The target is Nu1, a prophage DNA packaging protein from Lactobacillus, and the sequence here may be only one domain of it.
Target sequence: MQSSKPYLNRKEIAKYFGVADSTITYWASLGMPVANIDGRKLYGKASITAWLASHEMPSQKQNKKPVTMGVVKD

The site is a mostly greasy patch. Helices supply Tyr16, Phe17, Trp27, Leu52 and Ala53, and a neighboring loop adds His55 and Met57. The binder is a nanobody, a single antibody domain that touches the target mainly through three loops, CDR1 to CDR3. Numbers simply count along each chain as shown.
Starting design: QVQLVESGGGLVQAGGSLRLSCAASRSDSRPFFMGWYRQAPGKQRELVADILRNGNTNYADSVKGRFTIARDNAKNTAYLQMNSLKPEDTAVYYCNAIYLDGPPRSLWGQGTQVTVSS

In silico complex, binder last:
């Protein structure tokens, strides 16, 4: 069984992405998915990566296909 | 407009190798994230491999040990070395780059076909 940390706390996810803790808070204010379990905020590597990828630039036109991954499932 | 230029796809025999490249057309900022997704007919697009600005890498289980991602930050280019290719790797491969100079901004390549024949 692989070591599993699919969800991290804020400091851990900031370290994983190599960003400041305040960047994680900022992304949350933009709608980044955050799990809430008993009042604790947990951050999923996969769901956040998908959320970041979904922010397509307005000028990016015919490169994308109708994309089930571009719609965040989480 | 910033564009991603993908290259290196094509037709290859099973067991063969290909190297995909993805270069940002502008060099005025460095991507936070560069990665490759693939989509085969009738399947959902899946993340194959990615590399963050800090050097952290991730791989889908189906490609671990066969594919290697790297980036050249001076050229804003990512490379995906694909070894031991299988017919199951047949898909359109899309490069993705994410920039963090403000709100997150994501760019996608147009896709390159990789076809692995048995």
């Amino acid at each position: 069984m692989q070591s599993s940390k699919p969800y991290l706390n804020r400091k851990e996810i900031a370290k994983y992405f190599g960003v400041a803790d305040s960047t994680i808070t900022y992304w949350a204010s933009l709608g980044m998915p955050v799990a809430n379990i008993d009042g604790r905020k947990l951050y999923g590597k996969a769901s956040i990566t998908a959320w970041l990828a979904s922010h397509e630039m307005p000028s990016q036109k015919q490169n994308k296909k109708p994309v089930t991954m571009g719609v965040v499932k989480d | 407009q910033v564009q991603l230029v993908e290259s290196g796809g094509g037709l290859v025999q099973a067991g063969g190798s290909l190297r995909l490249s993805c270069a940002a057309s502008r060099s005025d900022s460095r991507p936070f994230f560069m990665g490759w997704y693939r989509q085969a007919p009738g399947k959902q697009r899946e993340l194959v491999a990615d590399i963050l600005r800090n050097g952290n890498t991730n791989y889908a289980d189906s490609v671990k040990g066969r594919f290697t991602i790297a980036r050249d930050n001076a050229k804003n280019t990512a490379y995906l070395q694909m070894n031991s290719l299988k017919p199951e790797d047949t898909a359109v491969y899309y490069c993705n780059a994410i920039y963090l100079d403000g709100p997150p901004r994501s760019l996608w390549g147009q896709g390159t076909q990789v076809t692995v024949s048995s």

In this design, the binder's Phe32 (CDR1) lies against the target's Phe17 and Trp27. Asn54 and Asn56 (CDR2) hydrogen-bond to the backbone of Tyr16, and CDR3 runs along the stretch from Leu52 to Met57. Everything below is computed, not measured: the structures are predicted, and the binding verdicts come from scoring them. Whether any design really binds is unknown. "The baseline" is the best design so far; a design predicted to beat it takes its place, and otherwise its swaps are dropped.

Problem: Suppose the baseline acquires D28I in CDR1 and Y99W in CDR3. Which way would predicted binding move?

Solution: Upward, by a large margin, so both swaps are kept. Tyr99 has no steady contact with the target, whereas Trp99 rests on the target's Met57. Trp's larger aromatic surface probably helps it there. Residue 28 touches nothing steadily before or after, and the two swaps are not tested apart.

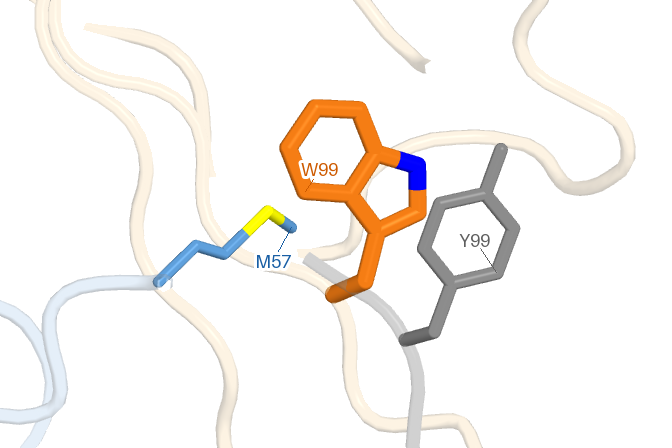
The Y99W swap, with the old side chain in gray, the new one in orange and the target's Met57 in blue. Throughout, dashed lines are the polar contacts of just the one model drawn; only those that persist from model to model count as bonds in the text.

Problem: S29I and F33L fall in CDR1, D50S and L52V in CDR2. Would they hurt how this binder sticks to the target?

Solution: No, the prediction is that they help, and all four are carried forward. Leu33 now reaches the target's Phe17 as well as Thr49, and Val52 keeps the contacts Leu52 had with Tyr16 and Phe17. Residue 50 only grazes the target, and residue 29 has no steady contact. The binder also resettles, bringing its Tyr37 onto Ala50 and Ala53. Perhaps the smaller side chains allow a closer fit, but no single swap can claim the gain.

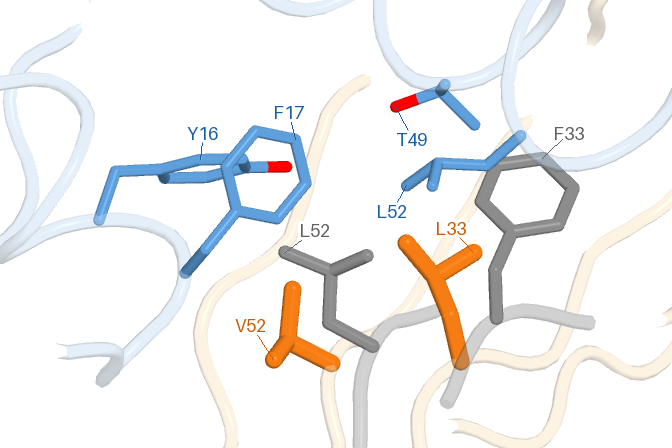
The L52V and F33L swaps beside the target's Tyr16, Phe17, Thr49 and Leu52.

Problem: Is the design with F32L and L33T in CDR1, N54G in CDR2 and P103L in CDR3 worth pursuing for binding?

Solution: No, it is predicted to bind far worse. Leu32 keeps Phe17 and Trp27 but loses Val19, and Thr33 only brushes the residues Leu33 covered. Gly54 has no side chain to hydrogen-bond to the backbone of Tyr16, a likely part of the cost. Leu103 does gain a contact with the target's Tyr26, which evidently doesn't make up for the rest.

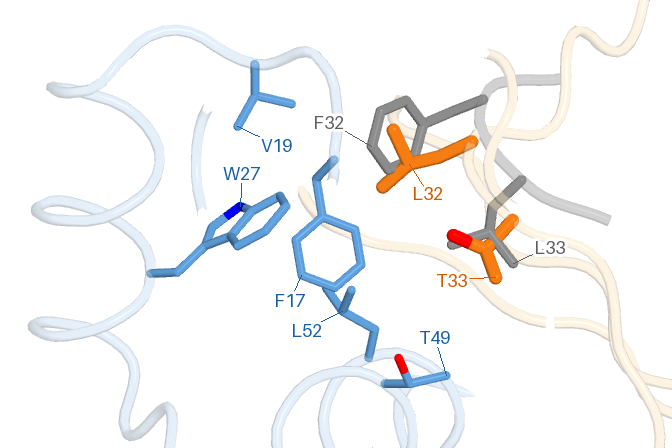
The F32L and L33T swaps beside the target's Phe17, Val19, Trp27, Thr49 and Leu52.

Problem: Could I trouble you to assess whether F32W in CDR1 with N56T in CDR2 makes a better or a worse binder?

Solution: A much worse one, by prediction. In the baseline, Phe32 sits among the target's Phe17, Val19 and Trp27, while Asn56 touches Gln2 and Tyr16 and hydrogen-bonds to Tyr16's backbone. With the swaps, the model finds no placement it can trust, so new contacts can't be read. Trp is bulkier than Phe and may simply not fit.

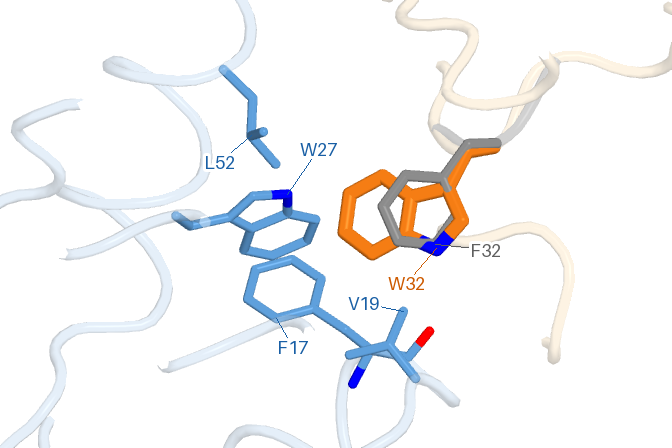
The F32W swap laid onto the earlier pose, near the target's Phe17, Val19, Trp27 and Leu52.

Problem: F32Q changes CDR1 and V52T changes CDR2. Is predicted binding better after them, or not?

Solution: Not; it's far worse. Gln32 keeps only Phe17, and Thr52 keeps Tyr16 but loses Phe17. The binder shifts, and the hydrogen bonds from Asn54 and Asn56 to Tyr16 disappear. Both swaps put polar groups where the target is greasy, which probably weakens the fit.

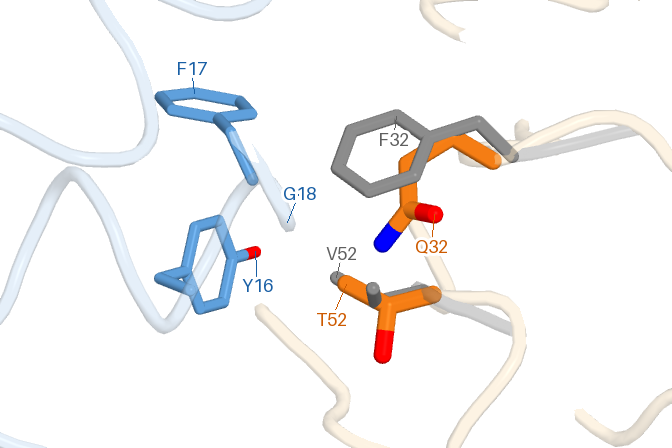
The F32Q and V52T swaps, with the target's Tyr16, Phe17 and Gly18.

Problem: Could you give me your verdict on F32L (CDR1), S50D and V52A (CDR2) and W99Y (CDR3) together: a help, a hindrance, or neither?

Solution: A serious hindrance, the model says. Leu32 loses Phe17, Ala52 merely grazes Tyr16, and Tyr99 has no steady contact where Trp99 had Met57. Asp50 touches no more than Ser50 did. The likely theme is lost greasy surface, though the blame can't be divided among the four.

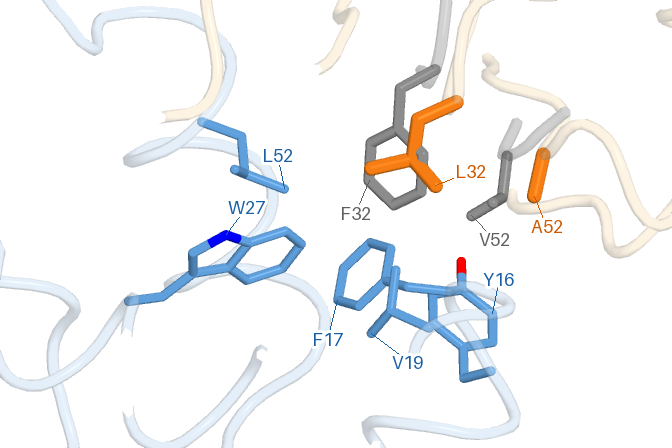
The F32L and V52A swaps beside the target's Tyr16, Phe17, Val19, Trp27 and Leu52.

Problem: The baseline now takes N56S and N58K in CDR2, plus I98L and W99F in CDR3. Which direction would predicted binding go?

Solution: Downward, and far. The baseline's Ile98 rests on the target's Leu52 and Ala53, Trp99 on Met57, and Asn58 lightly touches several residues, Lys45 among them. No dependable pose emerges for the new design. One plausible problem is that Lys58 brings a positive charge close to Lys45, which is also positive.

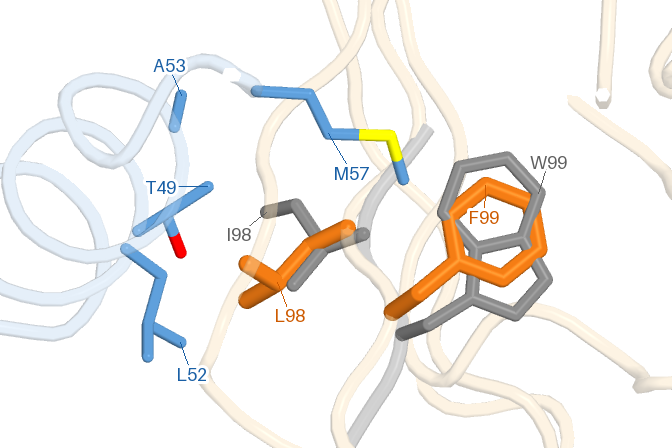
The I98L and W99F swaps laid onto the earlier pose, near the target's Thr49, Leu52, Ala53 and Met57.

Problem: Would F32V in CDR1, V52W and N58F in CDR2, and L107I in CDR3 hurt how this binder sticks to the target?

Solution: Yes, they're predicted to hurt badly. Val52 fits against Tyr16 and Phe17, and Leu107 against Met57 and Gln60, but the model can't place the new design with confidence. Trp52 and Phe58 add a lot of bulk to CDR2, so crowding is a reasonable guess.

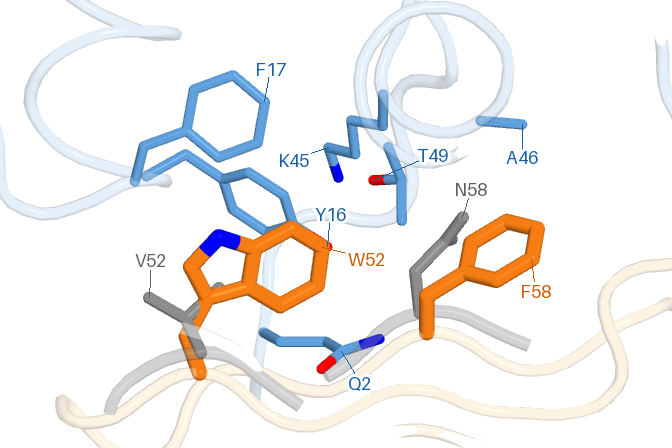
The V52W and N58F swaps near the target's Gln2, Tyr16, Phe17, Lys45, Ala46 and Thr49.

Problem: Is the variant with L33A (CDR1), N54I (CDR2), I98F and P104S (CDR3) worth pursuing for binding?

Solution: No; its predicted binding is far worse. Four baseline contacts are at stake: Leu33 with Phe17 and Thr49, Asn54 with Tyr16's backbone, Ile98 with Leu52 and Ala53, and Pro104 with Leu52 and His55. The new pose is too uncertain to read. Ile54 has a side chain that cannot hydrogen-bond, which probably contributes.

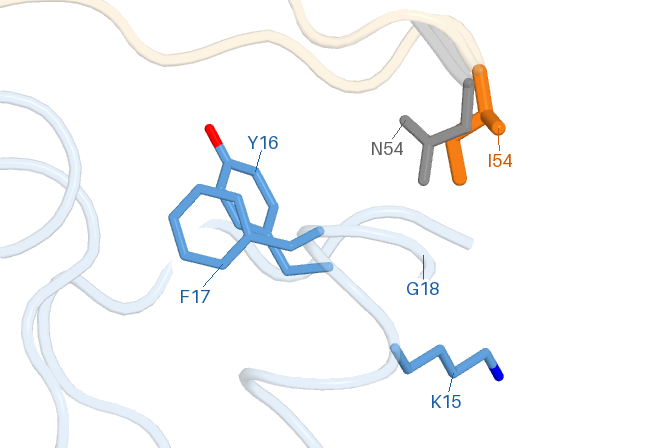
The N54I swap laid onto the earlier pose, near the target's Lys15, Tyr16, Phe17 and Gly18.

Problem: V52W, N54H and T57L all fall in CDR2, and N96F in CDR3. Do they turn this into a better or a worse binder?

Solution: A far worse one, as modelled. Thr57 hydrogen-bonds to the target's Gln2 through both backbone and side chain, and Asn96 rests on Ala53. Again there is no reliable pose to compare. Leu57 can't replace the side-chain hydrogen bond, one likely loss among several possible ones.

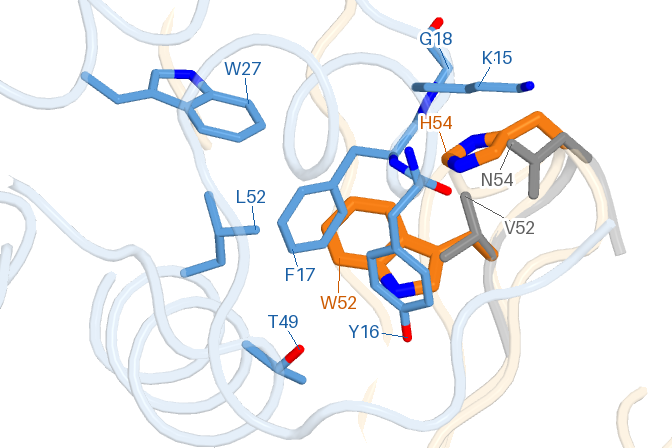
The N54H and V52W swaps laid onto the earlier pose, near the target's Lys15, Tyr16, Phe17, Gly18, Trp27, Thr49 and Leu52.

Problem: Is predicted binding better after F32L in CDR1, V52F in CDR2, and P103Y and R105A in CDR3, or not?

Solution: Not. It's much worse. Arg105 lies along the target's Met57 in the baseline, and Pro103 just grazes Tyr26. The model is unsure where the new design sits. Ala105 is far shorter than Arg and probably gives up the Met57 contact, but any of the four could matter.

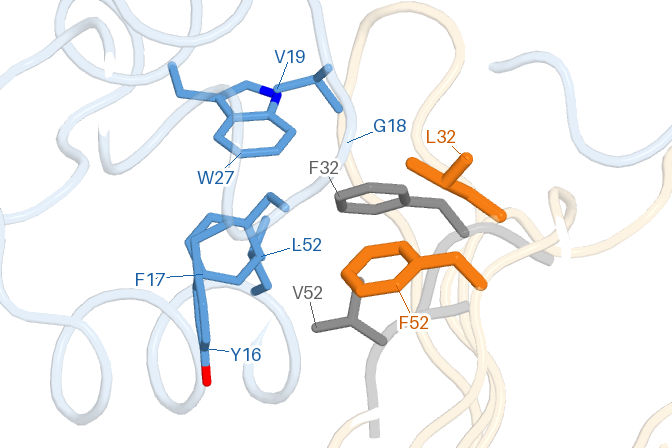
The F32L and V52F swaps near the target's Tyr16, Phe17, Gly18, Val19, Trp27 and Leu52.

Problem: What is your verdict on N54V in CDR2 with L107N in CDR3: a help, a hindrance, or neither for binding the target?

Solution: A hindrance, by prediction, though a less drastic one than many. Val54 rests on the target's Gly18 but gives up Asn54's hydrogen bond to the backbone of Tyr16. Asn107 only skims Met57 and Gln60, where Leu107 sat firmly. A polar side chain likely suits Met57 less well than a greasy one.

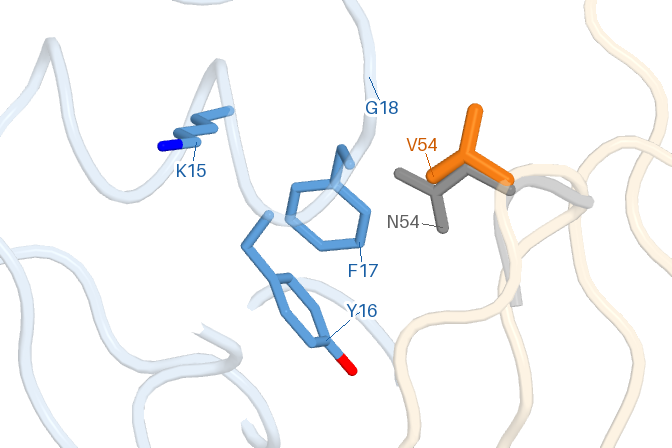
The N54V swap beside the target's Lys15, Tyr16, Phe17 and Gly18.

Problem: If the baseline acquires F32D in CDR1 and L100E in CDR3, which way does predicted binding move?

Solution: Sharply downward. Phe32 and Leu100 both lie against the target's Trp27, and Phe32 also covers Phe17 and Val19. The model loses its confident pose. Two negative charges facing a greasy surface are the probable reason.

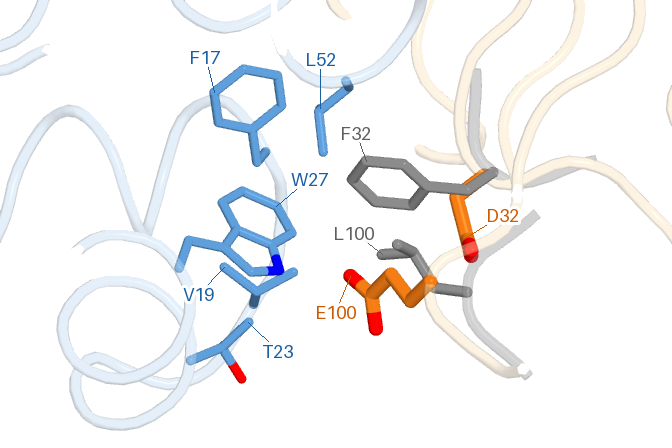
The L100E and F32D swaps laid onto the earlier pose, near the target's Phe17, Val19, Thr23, Trp27 and Leu52.

Problem: Would S50T in CDR2 with R105K, S106Y and L107G in CDR3 hurt how this binder sticks to the target?

Solution: Yes, severely, according to the model. Thr50 does gain Thr49, but Lys105 and Gly107 have no steady contact, and Tyr106 keeps only His55, without Ser106's hydrogen bonds to Ala53, His55 and Met57. The binder shifts, and its Leu100 and Pro104 move onto Met69. Gly107 has no side chain to cover Met57, a likely part of the loss.

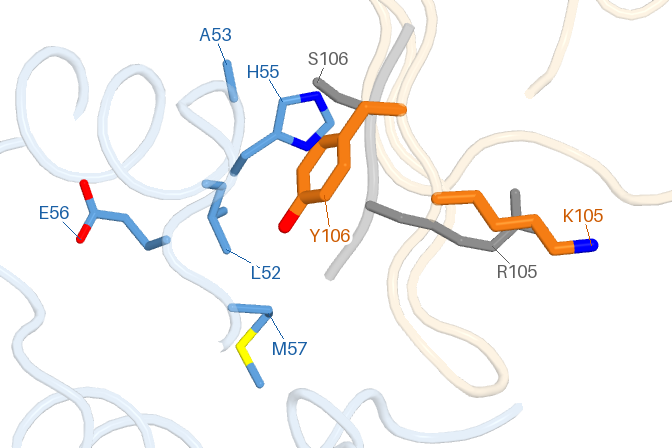
The S106Y and R105K swaps with the target's Leu52, Ala53, His55, Glu56 and Met57.

Problem: P104Y and S106F both alter CDR3. Is this variant worth pursuing for binding?

Solution: No, it's predicted to bind worse. Tyr104 loses Pro104's contacts with Leu52 and His55. Phe106 still touches Ala53 and adds Ser54, but Ser106's hydrogen bonds are gone, and Trp99 and Leu107 both leave Met57. Large rings probably don't suit this tight stretch.

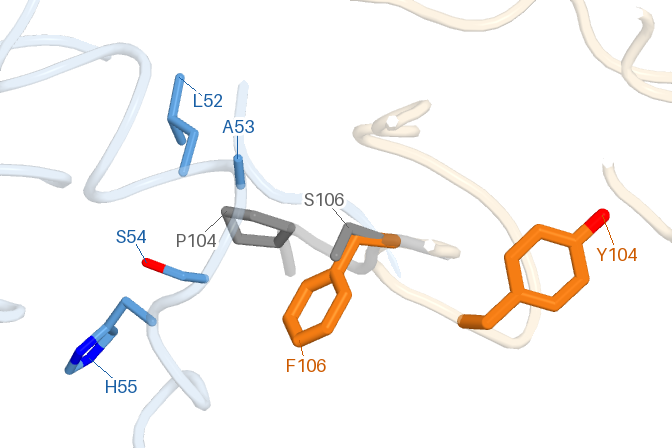
The S106F and P104Y swaps with the target's Leu52, Ala53, Ser54 and His55.

Problem: Could I trouble you to judge whether S50D in CDR2 with W99F in CDR3 gives a better or a worse binder?

Solution: A worse one, by prediction. The contacts explain little: Asp50 grazes Tyr16 and Thr49 just as Ser50 did, and Phe99 still rests on Met57. Nearby, Tyr37 loses Ala50 and Leu47 loses Thr49, while Pro104 gains Trp51. Why this adds up to a loss stays open.

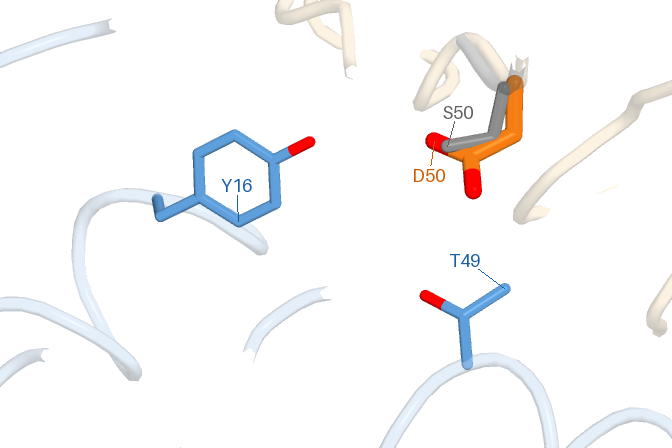
The S50D swap beside the target's Tyr16 and Thr49.

The best design overall is therefore the standing baseline, with D28I, S29I, F33L, D50S, L52V and Y99W. It is predicted to bind far better than the start.
Final design: QVQLVESGGGLVQAGGSLRLSCAASRSIIRPFLMGWYRQAPGKQRELVASIVRNGNTNYADSVKGRFTIARDNAKNTAYLQMNSLKPEDTAVYYCNAIWLDGPPRSLWGQGTQVTVSS

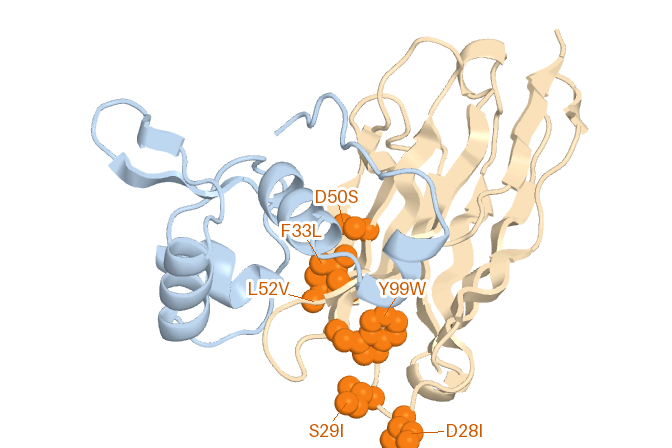
The whole final complex, with the target in pale blue, the binder in pale orange and the side chains that differ from the start as orange spheres.

What does this target want from a binder? The predictions favor Phe at 32, against Phe17, Val19 and Trp27: Leu, Val, Trp, Gln and Asp all appear only in losing designs. Beside it, they favor a mid-sized greasy residue at 33 and at 52, where Leu and Val do well. Thr and Ala lose at both positions, as do Trp and Phe at 52.

At 54 and 56, Asn looks worth keeping for its hydrogen bonds to the backbone of Tyr16, and Thr57 for its bonds to Gln2. In CDR3, the favored set is Ile98 on Leu52 and Ala53, Trp99 on Met57, Leu100 on Trp27, Pro104 on Leu52 and His55, small Ser106 with its hydrogen bonds, and Arg105 and Leu107 on Met57.

The things to avoid are charge or polarity facing the greasy patch, extra bulk at 52 or 106, and trimming the side chains that cover Met57. Asp at 50 also looks unfavorable, though its contacts don't show why. Nearly all of this comes from swaps made together, so each position's share remains uncertain.